# Exploring minibinder mutations against a bacterial phage integrase family protein

The target was a bacterial phage integrase family protein.

Target sequence: MNITTRPLSTEEAVRLIVKSRSPWKEIFFLALYTGLRISDLLDLPYEDCPDMLLISEKKTGKTKPIDFTDLAKGYWNSLYKYGKPREFLFPYRDPSSYRKSIQSHCKKLGIDTYRIAFHSLRKSHAVIAYREGGLLQAKSTMNHSSIRVTEKYIETALKFDCGKVYDKIFLPGTKHILEEK

Starting binder sequence: MRILIILKVSLEEAIRQAKEAAEEYGKPGQEAYIYIERLPGGVIVTRIWLPDSEEERRRAEREIRRLRRR

Folding the sequences together gives this model.
Amino acid sequence: MNITTRPLSTEEAVRLIVKSRSPWKEIFFLALYTGLRISDLLDLPYEDCPDMLLISEKKTGKTKPIDFTDLAKGYWNSLYKYGKPREFLFPYRDPSSYRKSIQSHCKKLGIDTYRIAFHSLRKSHAVIAYREGGLLQAKSTMNHSSIRVTEKYIETALKFDCGKVYDKIFLPGTKHILEEK
Amino acid sequence: MRILIILKVSLEEAIRQAKEAAEEYGKPGQEAYIYIERLPGGVIVTRIWLPDSEEERRRAEREIRRLRRR
């Protein structure tokens, strides 16, 4: 595997979600919000959104807790109501459908599709969480003249209040965030 | 009423994790209602209801009955 998937910028991710129609609007939002891999998203159950999801990721086996804000529940429940009754929340079973869709939607919006895959949304999740929760911590170790920095900020940020960050991005009246004020 | 879902663990692990989640995310002395279901493809879904009142308790019981009939 030599292809390095790039994250979407915050502006690109917001534009993608805001401008897409159902069910892709909700699909892209949930991928960004949860940071889950497509293989895990495909197993989400067909029902109303819970307050919290505890999921063991297929690749790592580690349990990831995800709190759903009222805003995020809105996107989940909109996807739940989309189309015909089915067995899983996400309507398409073939992962290639998701890759083709994100590339097609990005192209229509003038977003550079170089190295874009569905996984780009998971990377965007990590970047956003890092910016909002990643403070470098100075740490004094046994040494004579220097302070060492602990580089676990991404893991901390993923456990941090990410729902609050995404609510701020997608709440009504937040268009000025896209303008970078 | 708080509703939790645990996804993608073995049945034995689902029971253990449901008890731990009810303790961690519930209130002291709160009754947790738990329903475990195996979906197509072998995915195990564990649903946890944490009702705060008699009315919410009845709602949790109704939802479990609805799921059993599916």
């Amino acid at each position: 595997m030599n292809i390095t998937t790039r994250p979407l910028s915050t502006e690109e991710a917001v534009r993608l979600i805001v401008k897409s129609r159902s069910p892709w609007k909700e699909i892209f939002f949930l991928a960004l919000y949860t940071g889950l891999r497509i293989s895990d998203l495909l197993d989400l159950p067909y029902e109303d959104c819970p307050d919290m999801l505890l999921i063991s990721e297929k690749k790592t086996g580690k349990t990831k807790p995800i709190d759903f804000t009222d805003l995020a529940k809105g996107y989940w429940n909109s996807l739940y109501k989309y189309g015909k009754p089915r067995e899983f929340l996400f309507p398409y079973r073939d992962p290639s459908s998701y890759r083709k869709s994100i590339q097609s939607h990005c192209k229509k919006l003038g977003i550079d599709t170089y190295r874009i895959a569905f996984h780009s949304l998971r990377k965007s999740h990590a970047v956003i969480a890092y910016r909002e929760g990643g403070l470098l911590q100075a740490k004094s170790t046994m040494n004579h003249s220097s302070i060492r920095v602990t580089e676990k900020y991404i893991e901390t940020a993923l456990k941090f209040d990410c729902g609050k960050v995404y609510d701020k991005i997608f709440l009504p009246g937040t268009k000025h965030i896209l303008e970078e004020k | 009423m708080r509703i939790l879902i645990i996804l993608k663990v073995s049945l034995e692990e689902a029971i253990r994790q449901a008890k731990e989640a009810a303790e961690e995310y519930g209130k002291p002395g709160q009754e947790a209602y738990i329903y475990i279901e195996r979906l197509p493809g072998g995915v195990i879904v564990t649903r946890i209801w944490l009702p705060d009142s008699e009315e919410e308790r009845r709602r949790a019981e109704r939802e479990i009955r609805r799921l059993r009939r599916r």

All structures and binding outcomes here were computed predictions, not laboratory measurements.

## 1. V43I

Binder V43, in the third strand, rested against target D43. The mutation under evaluation was V43I, and the result was a tighter predicted binder than the starting design.

Isoleucine kept the contact with D43 and also reached target F88 as the pose shifted. Its extra carbon probably improved packing against the aromatic ring. This design became the baseline.

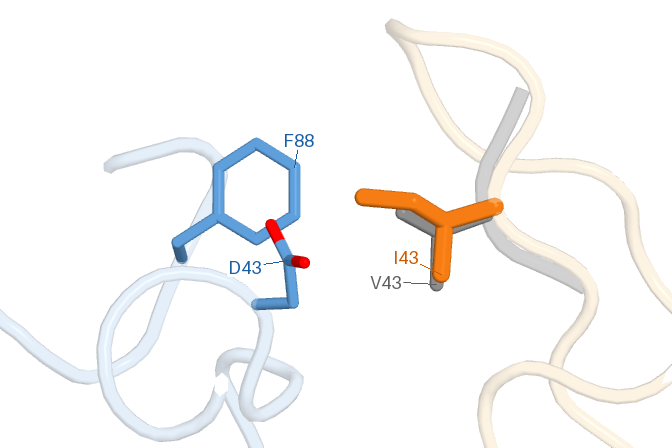
V43I beside target D43 and F88, with the old side chain in gray, the new one in orange and target residues in blue. Dashes in these pictures mark polar contacts in a single prediction; a bond that most other predictions lack is treated as absent in the text.

## 2. K8E

Binder K8, in a loop, formed salt bridges with target D40 and D43 and touched I55. The K8E variant's predicted affinity was far lower than the baseline's.

Glutamate lost those contacts and hydrogen-bonded to target S56 instead. A negative charge was probably repelled by the two aspartates that had attracted lysine.

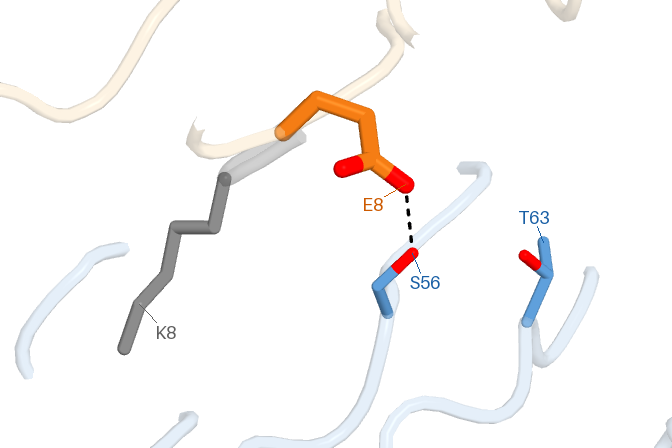
K8E near target S56 and T63, with the old binder overlaid on the new pose.

## 3. Y25H

Binder Y25, in the first helix, leaned on target M52. With Y25H in place, predicted binding stayed about level.

Histidine still touched M52, suggesting that a smaller ring could serve the same purpose. The baseline kept tyrosine.

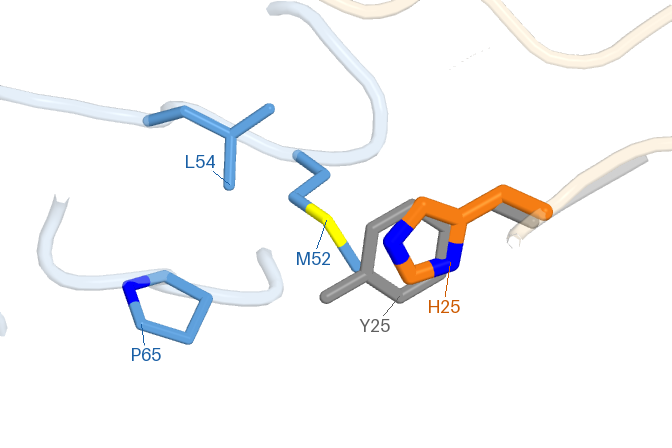
Y25H with target M52, L54 and P65.

## 4. I3V

Binder I3, in the first strand, made backbone hydrogen bonds with target D51 and M52. Here I3V was evaluated, and the resulting design was predicted to bind about as tightly as the baseline.

Valine preserved those bonds. Like isoleucine, it is beta-branched and favors strands, which may explain the tolerance. It was not carried forward.

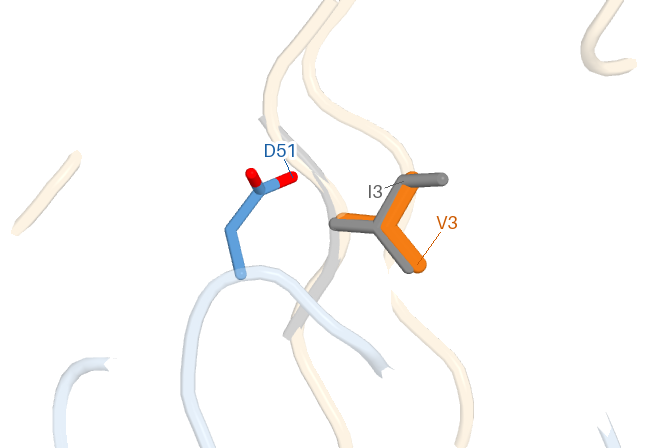
I3V beside target D51.

## 5. M1L, R2Q, K8Y and P40I

Binder M1 grazed target D51, while binder R2 touched D51 and formed a salt bridge with target D67. Binder K8 paired with target D40 and D43, and binder P40, in the second strand, met target F88. The modelled affinity of the variant combining M1L, R2Q, K8Y and P40I was far below the baseline's.

No reliable bound arrangement emerged, leaving no new contacts to interpret. Removing two positive charges that faced acidic residues may have hurt, but no single mutation could be blamed.

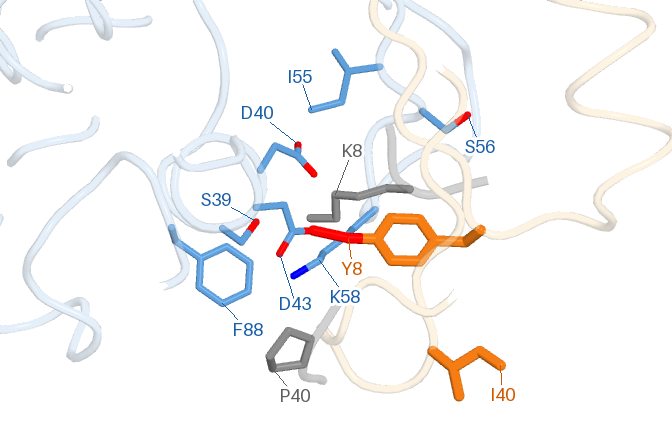
K8Y and P40I with target residues including D40, D43, I55 and F88.

## 6. K8Y

Binder K8 lay against target I55 while forming its salt bridges to D40 and D43. With only K8Y in place, computed binding held roughly level with the baseline.

Tyrosine hydrogen-bonded to both aspartates and still touched I55, although neighboring binder L7 lost some packing. A neutral hydrogen-bond donor could apparently stand in for lysine, so K8Y alone did not account for design 5. The baseline retained K8.

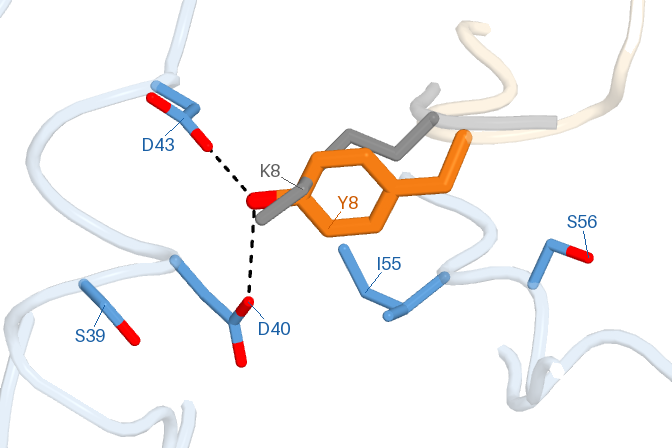
K8Y among target S39, D40, D43, I55 and S56.

## 7. R2K, L4P, L7T and L39K

In the binder's first strand, R2 paired with target D67, L4 touched target M52, and L7 nestled among target L44, P45, L53 and I55. Binder L39, in the second strand, met target F88. Evaluated together, R2K, L4P, L7T and L39K gave a far looser predicted binder than the baseline.

Binder K2 and K39 formed salt bridges with target E47 and E87, respectively, and binder P4 moved onto target P50 and L53. Binder T7 only brushed target S56. Lost hydrophobic packing probably contributed, as may proline's lack of a backbone hydrogen for strand pairing.

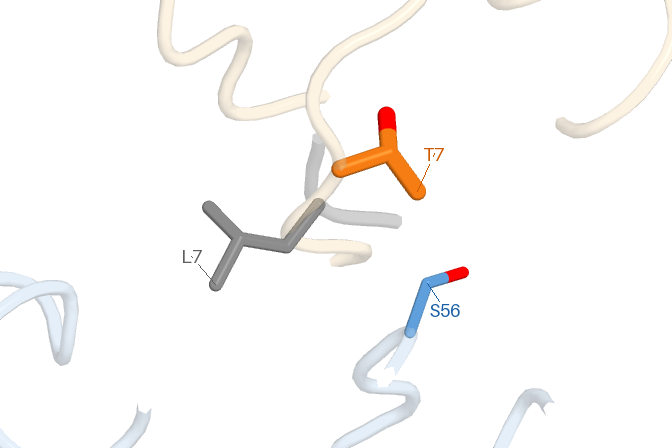
L7T near target S56, with the old binder overlaid on the new pose.

## 8. I3F, L4K, I5N and L7A

Binder I3, I5 and L7 paired with the target's backbone between D51 and S56. The side chains of I5 and L7 both contacted target L53, while binder L4 touched target M52. The I3F, L4K, I5N and L7A variant's expected affinity was far lower than the baseline's.

In a different pose, binder K4 formed a salt bridge with target E47 and took over the backbone bonds of position 5. Binder F3 met target M52, binder N5 met target L54, and binder A7 scarcely reached target S56. Stripping several aliphatic side chains from the strand probably cost more than the new contacts returned.

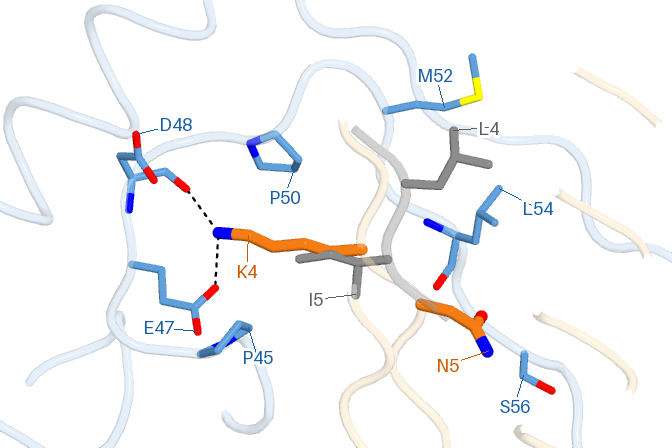
L4K and I5N with target residues including E47, P50, M52 and L54, with the old binder overlaid on the new pose.

## 9. I3E

Binder I3 held target D51 and M52 through its backbone. With I3E in place, predicted binding fell far below the baseline.

The same hydrogen bonds remained, so the contacts did not explain the drop. Glutamate may have been repelled by target D51, or may have supported the strand less well than isoleucine and valine.

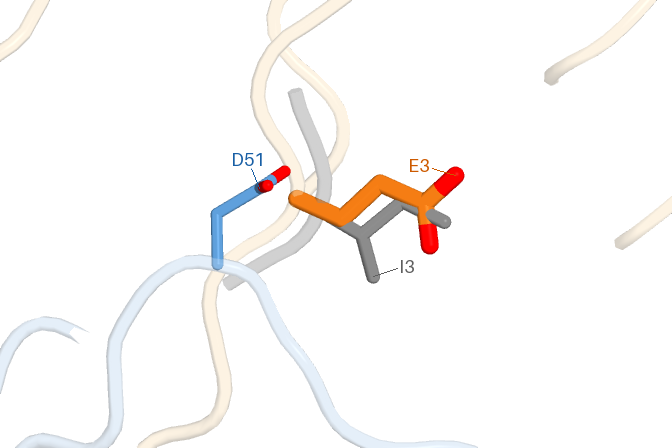
I3E beside target D51.

## 10. I5E

Binder I5 sat against target E47, P50 and L53. The mutation evaluated was I5E, and it produced a looser predicted binder than the baseline.

Glutamate kept the backbone bonds to target M52 and L54 and still touched P50 and L53, but lost E47. An acidic group probably fitted poorly on a nonpolar patch bordered by another acid.

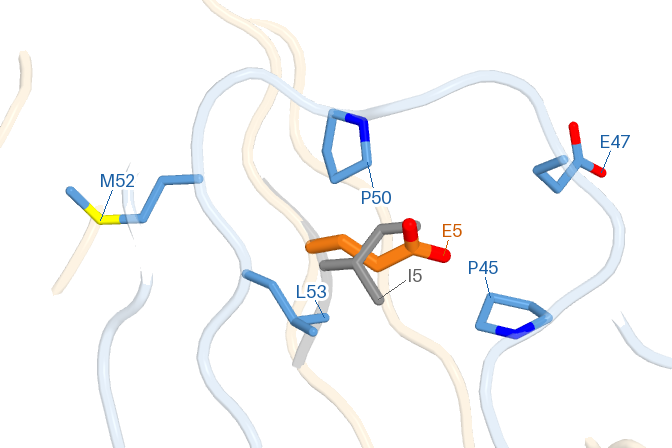
I5E with target P45, E47, P50, M52 and L53.

## 11. L7M, I15E and Q17A

Binder L7 contacted target L44, P45, L53 and I55. In the binder's first helix, I15 had no lasting target contact and Q17 hydrogen-bonded to target T63. The predicted affinity of the L7M, I15E and Q17A variant was higher than the baseline's.

Methionine kept leucine's contacts and added target D43, while binder L39 gained target P45. Neither E15 nor A17 steadily touched the target. Flexible methionine may have fitted the hydrophobic patch better, though its effect was not isolated. All three mutations entered the baseline.

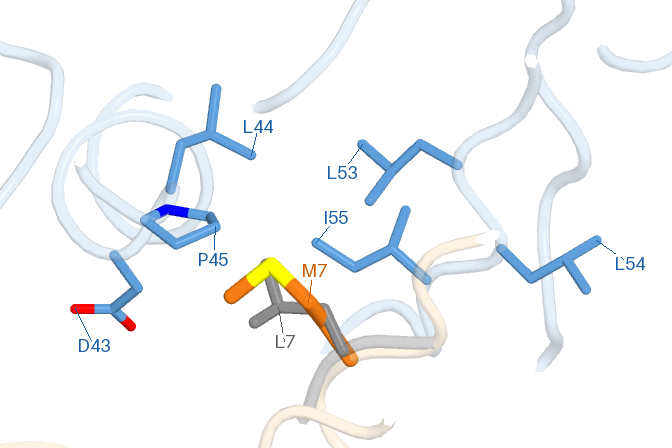
L7M among target D43, L44, P45, L53, L54 and I55.

## 12. L4I

Binder L4 lay against target M52. With L4I in place, modelled binding fell relative to the new baseline.

The pose changed: isoleucine contacted target P45, E47, P50 and L53 and made the backbone bonds previously supplied by binder I5. The strand had apparently slipped by one residue, changing its register. Isoleucine branches closer to the backbone than leucine and may have fitted less comfortably, but the contacts alone did not explain the loss.

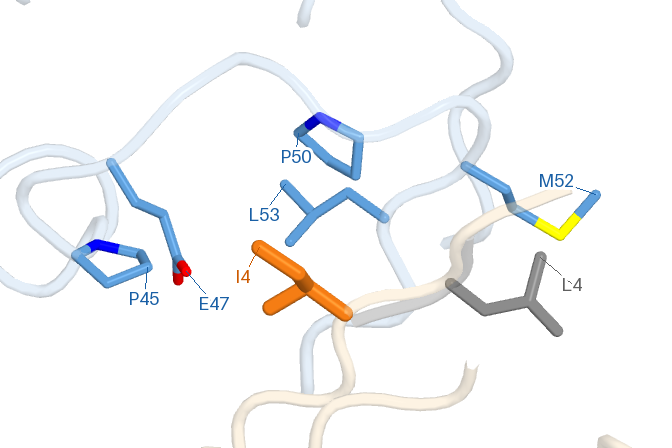
L4I with target P45, E47, P50, M52 and L53.

## 13. L4W, K8D, V9I and R70F

Binder L4 touched target M52, and binder K8 paired with target D40 and D43. The binder's loop residues V9 and R70 skimmed target S56 and Y46, respectively. The combination under evaluation was L4W, K8D, V9I and R70F, and it was predicted to bind far more loosely than the baseline.

Tryptophan moved onto target E47 and P50, the other three new residues made no stable contacts, and binder R2 lost its salt bridge. Repulsion of aspartate at position 8 would echo K8E, although tryptophan's bulk may also have mattered.

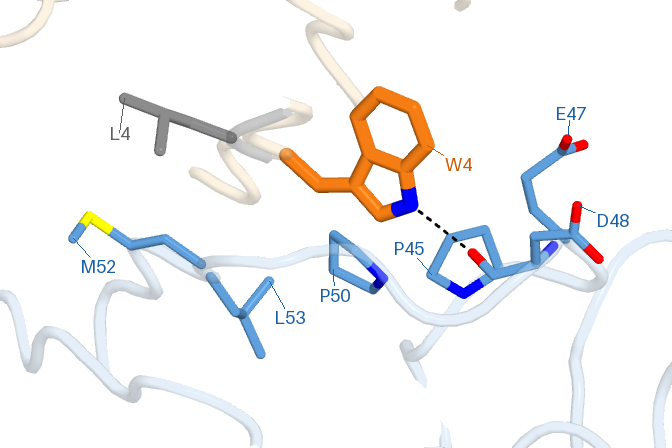
L4W with target P45, E47, D48, P50, M52 and L53.

## 14. R2K, A17R, E23R and Y35H

Binder R2 contacted target D51 and D67. Binder A17 and E23, in the first helix, and Y35, in the second strand, had no persistent target partners. The R2K, A17R, E23R and Y35H variant's computed affinity exceeded the baseline's.

Lysine formed a salt bridge with target E47 and took over binder I3's backbone bonds to target D51 and M52. In this shifted register, binder L4 settled among target P45, P50, L53 and W76. Binder R17 only grazed target T63, while binder R23 and H35 found no steady partners.

The new packing may have helped, as may the added positive charge near an acidic site, but the contributions could not be separated. All four mutations were carried forward.

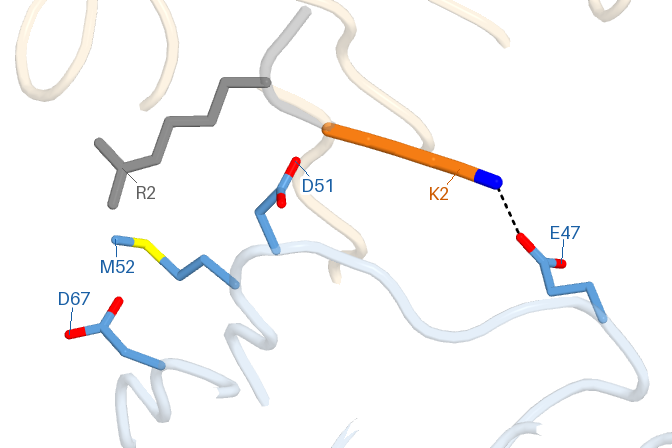
R2K with target E47, D51, M52 and D67.

## 15. L4K, I6Y and R17F

Binder L4 now occupied the patch around target L53 and W76, binder I6 touched target P45 and I55, and binder R17 brushed target T63. With L4K, I6Y and R17F in place, predicted binding fell sharply from the baseline.

The binder adopted another pose, in which tyrosine took leucine's patch, lysine paired with target D48, and phenylalanine met target L54. Burying a charge is costly, so lysine may have driven the rearrangement, though either new aromatic ring could have contributed.

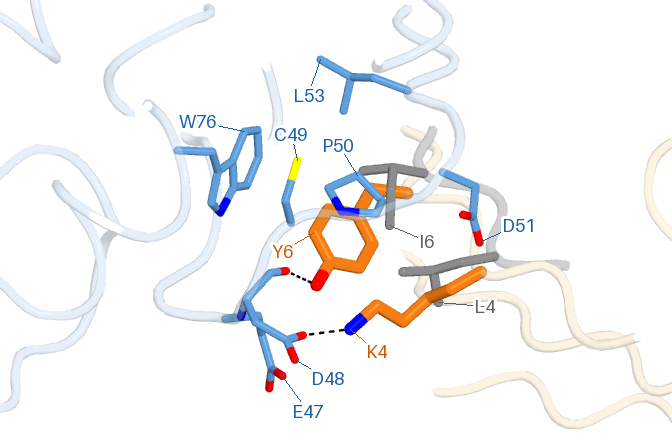
I6Y and L4K with target residues including D48, P50, L53 and W76, with the old binder overlaid on the new pose.

## 16. I3K, L4I, M7Q and Y25S

Binder I3 touched target L54, and binder L4 contacted target P45, P50, L53 and W76. Binder M7 by now only skimmed target S56, while binder Y25 covered target M52 and L54. Evaluating I3K, L4I, M7Q and Y25S together yielded a looser predicted binder than the baseline.

Lysine touched M52, isoleucine gained target E47 but missed W76, glutamine remained peripheral, and serine made no lasting contact. Binder L39 and P40 also lost their hold on target F88 and E87. Reduced hydrophobic packing at several positions was a plausible cause.

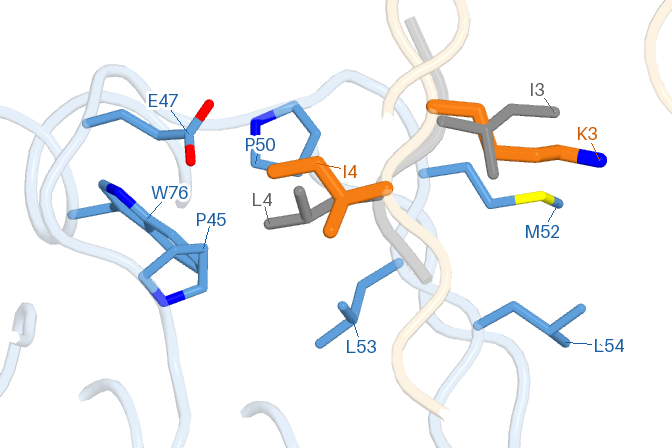
L4I and I3K with target residues including P50, M52, L53, L54 and W76.

## What the predictions favored

Design 14 was the best overall, with far better predicted binding than the start. It carried R2K, L7M, I15E, Q17R, E23R, Y35H and V43I, and its interface was modelled with confidence.

Final binder sequence: MKILIIMKVSLEEAERRAKEAAREYGKPGQEAYIHIERLPGGIIVTRIWLPDSEEERRRAEREIRRLRRR

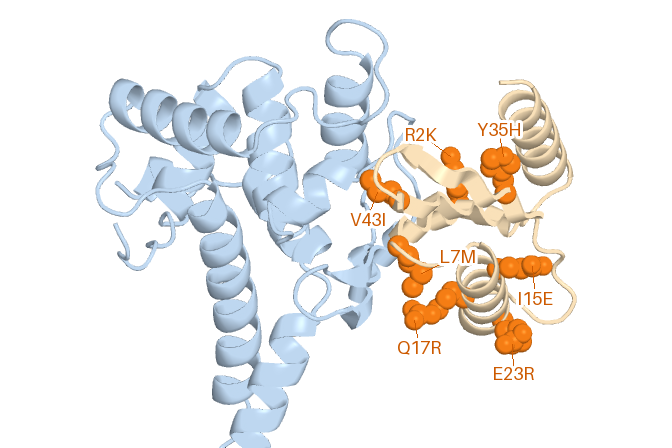
The final complex, with the target in pale blue, the binder in pale orange and side chains that differ from the start as orange spheres.

The predictions favored a largely hydrophobic first strand paired with the target's backbone at D51, M52 and L54. In the final register, binder L4 filled the patch formed by target P45, P50, L53 and W76. Binder I3 and I5 flanked target L54, and binder I6 met target P45 and I55. Because the strand could slide, a position's role depended on its register.

Around that strand, the preferred design placed a ring at binder position 25 over target M52, and aliphatic side chains at binder positions 39 and 43 against target F88. V43I was the only mutation to improve predicted binding when tried alone. Positive side chains suited the acidic rim, where binder K2 and R47 both paired with target E47.

The predictions argued against acidic residues at binder positions 3, 5 and 8, and preferred leucine to isoleucine at position 4. They also disfavored combinations that put proline, lysine or tryptophan at position 4, or replaced several of the strand's hydrophobic side chains with polar ones.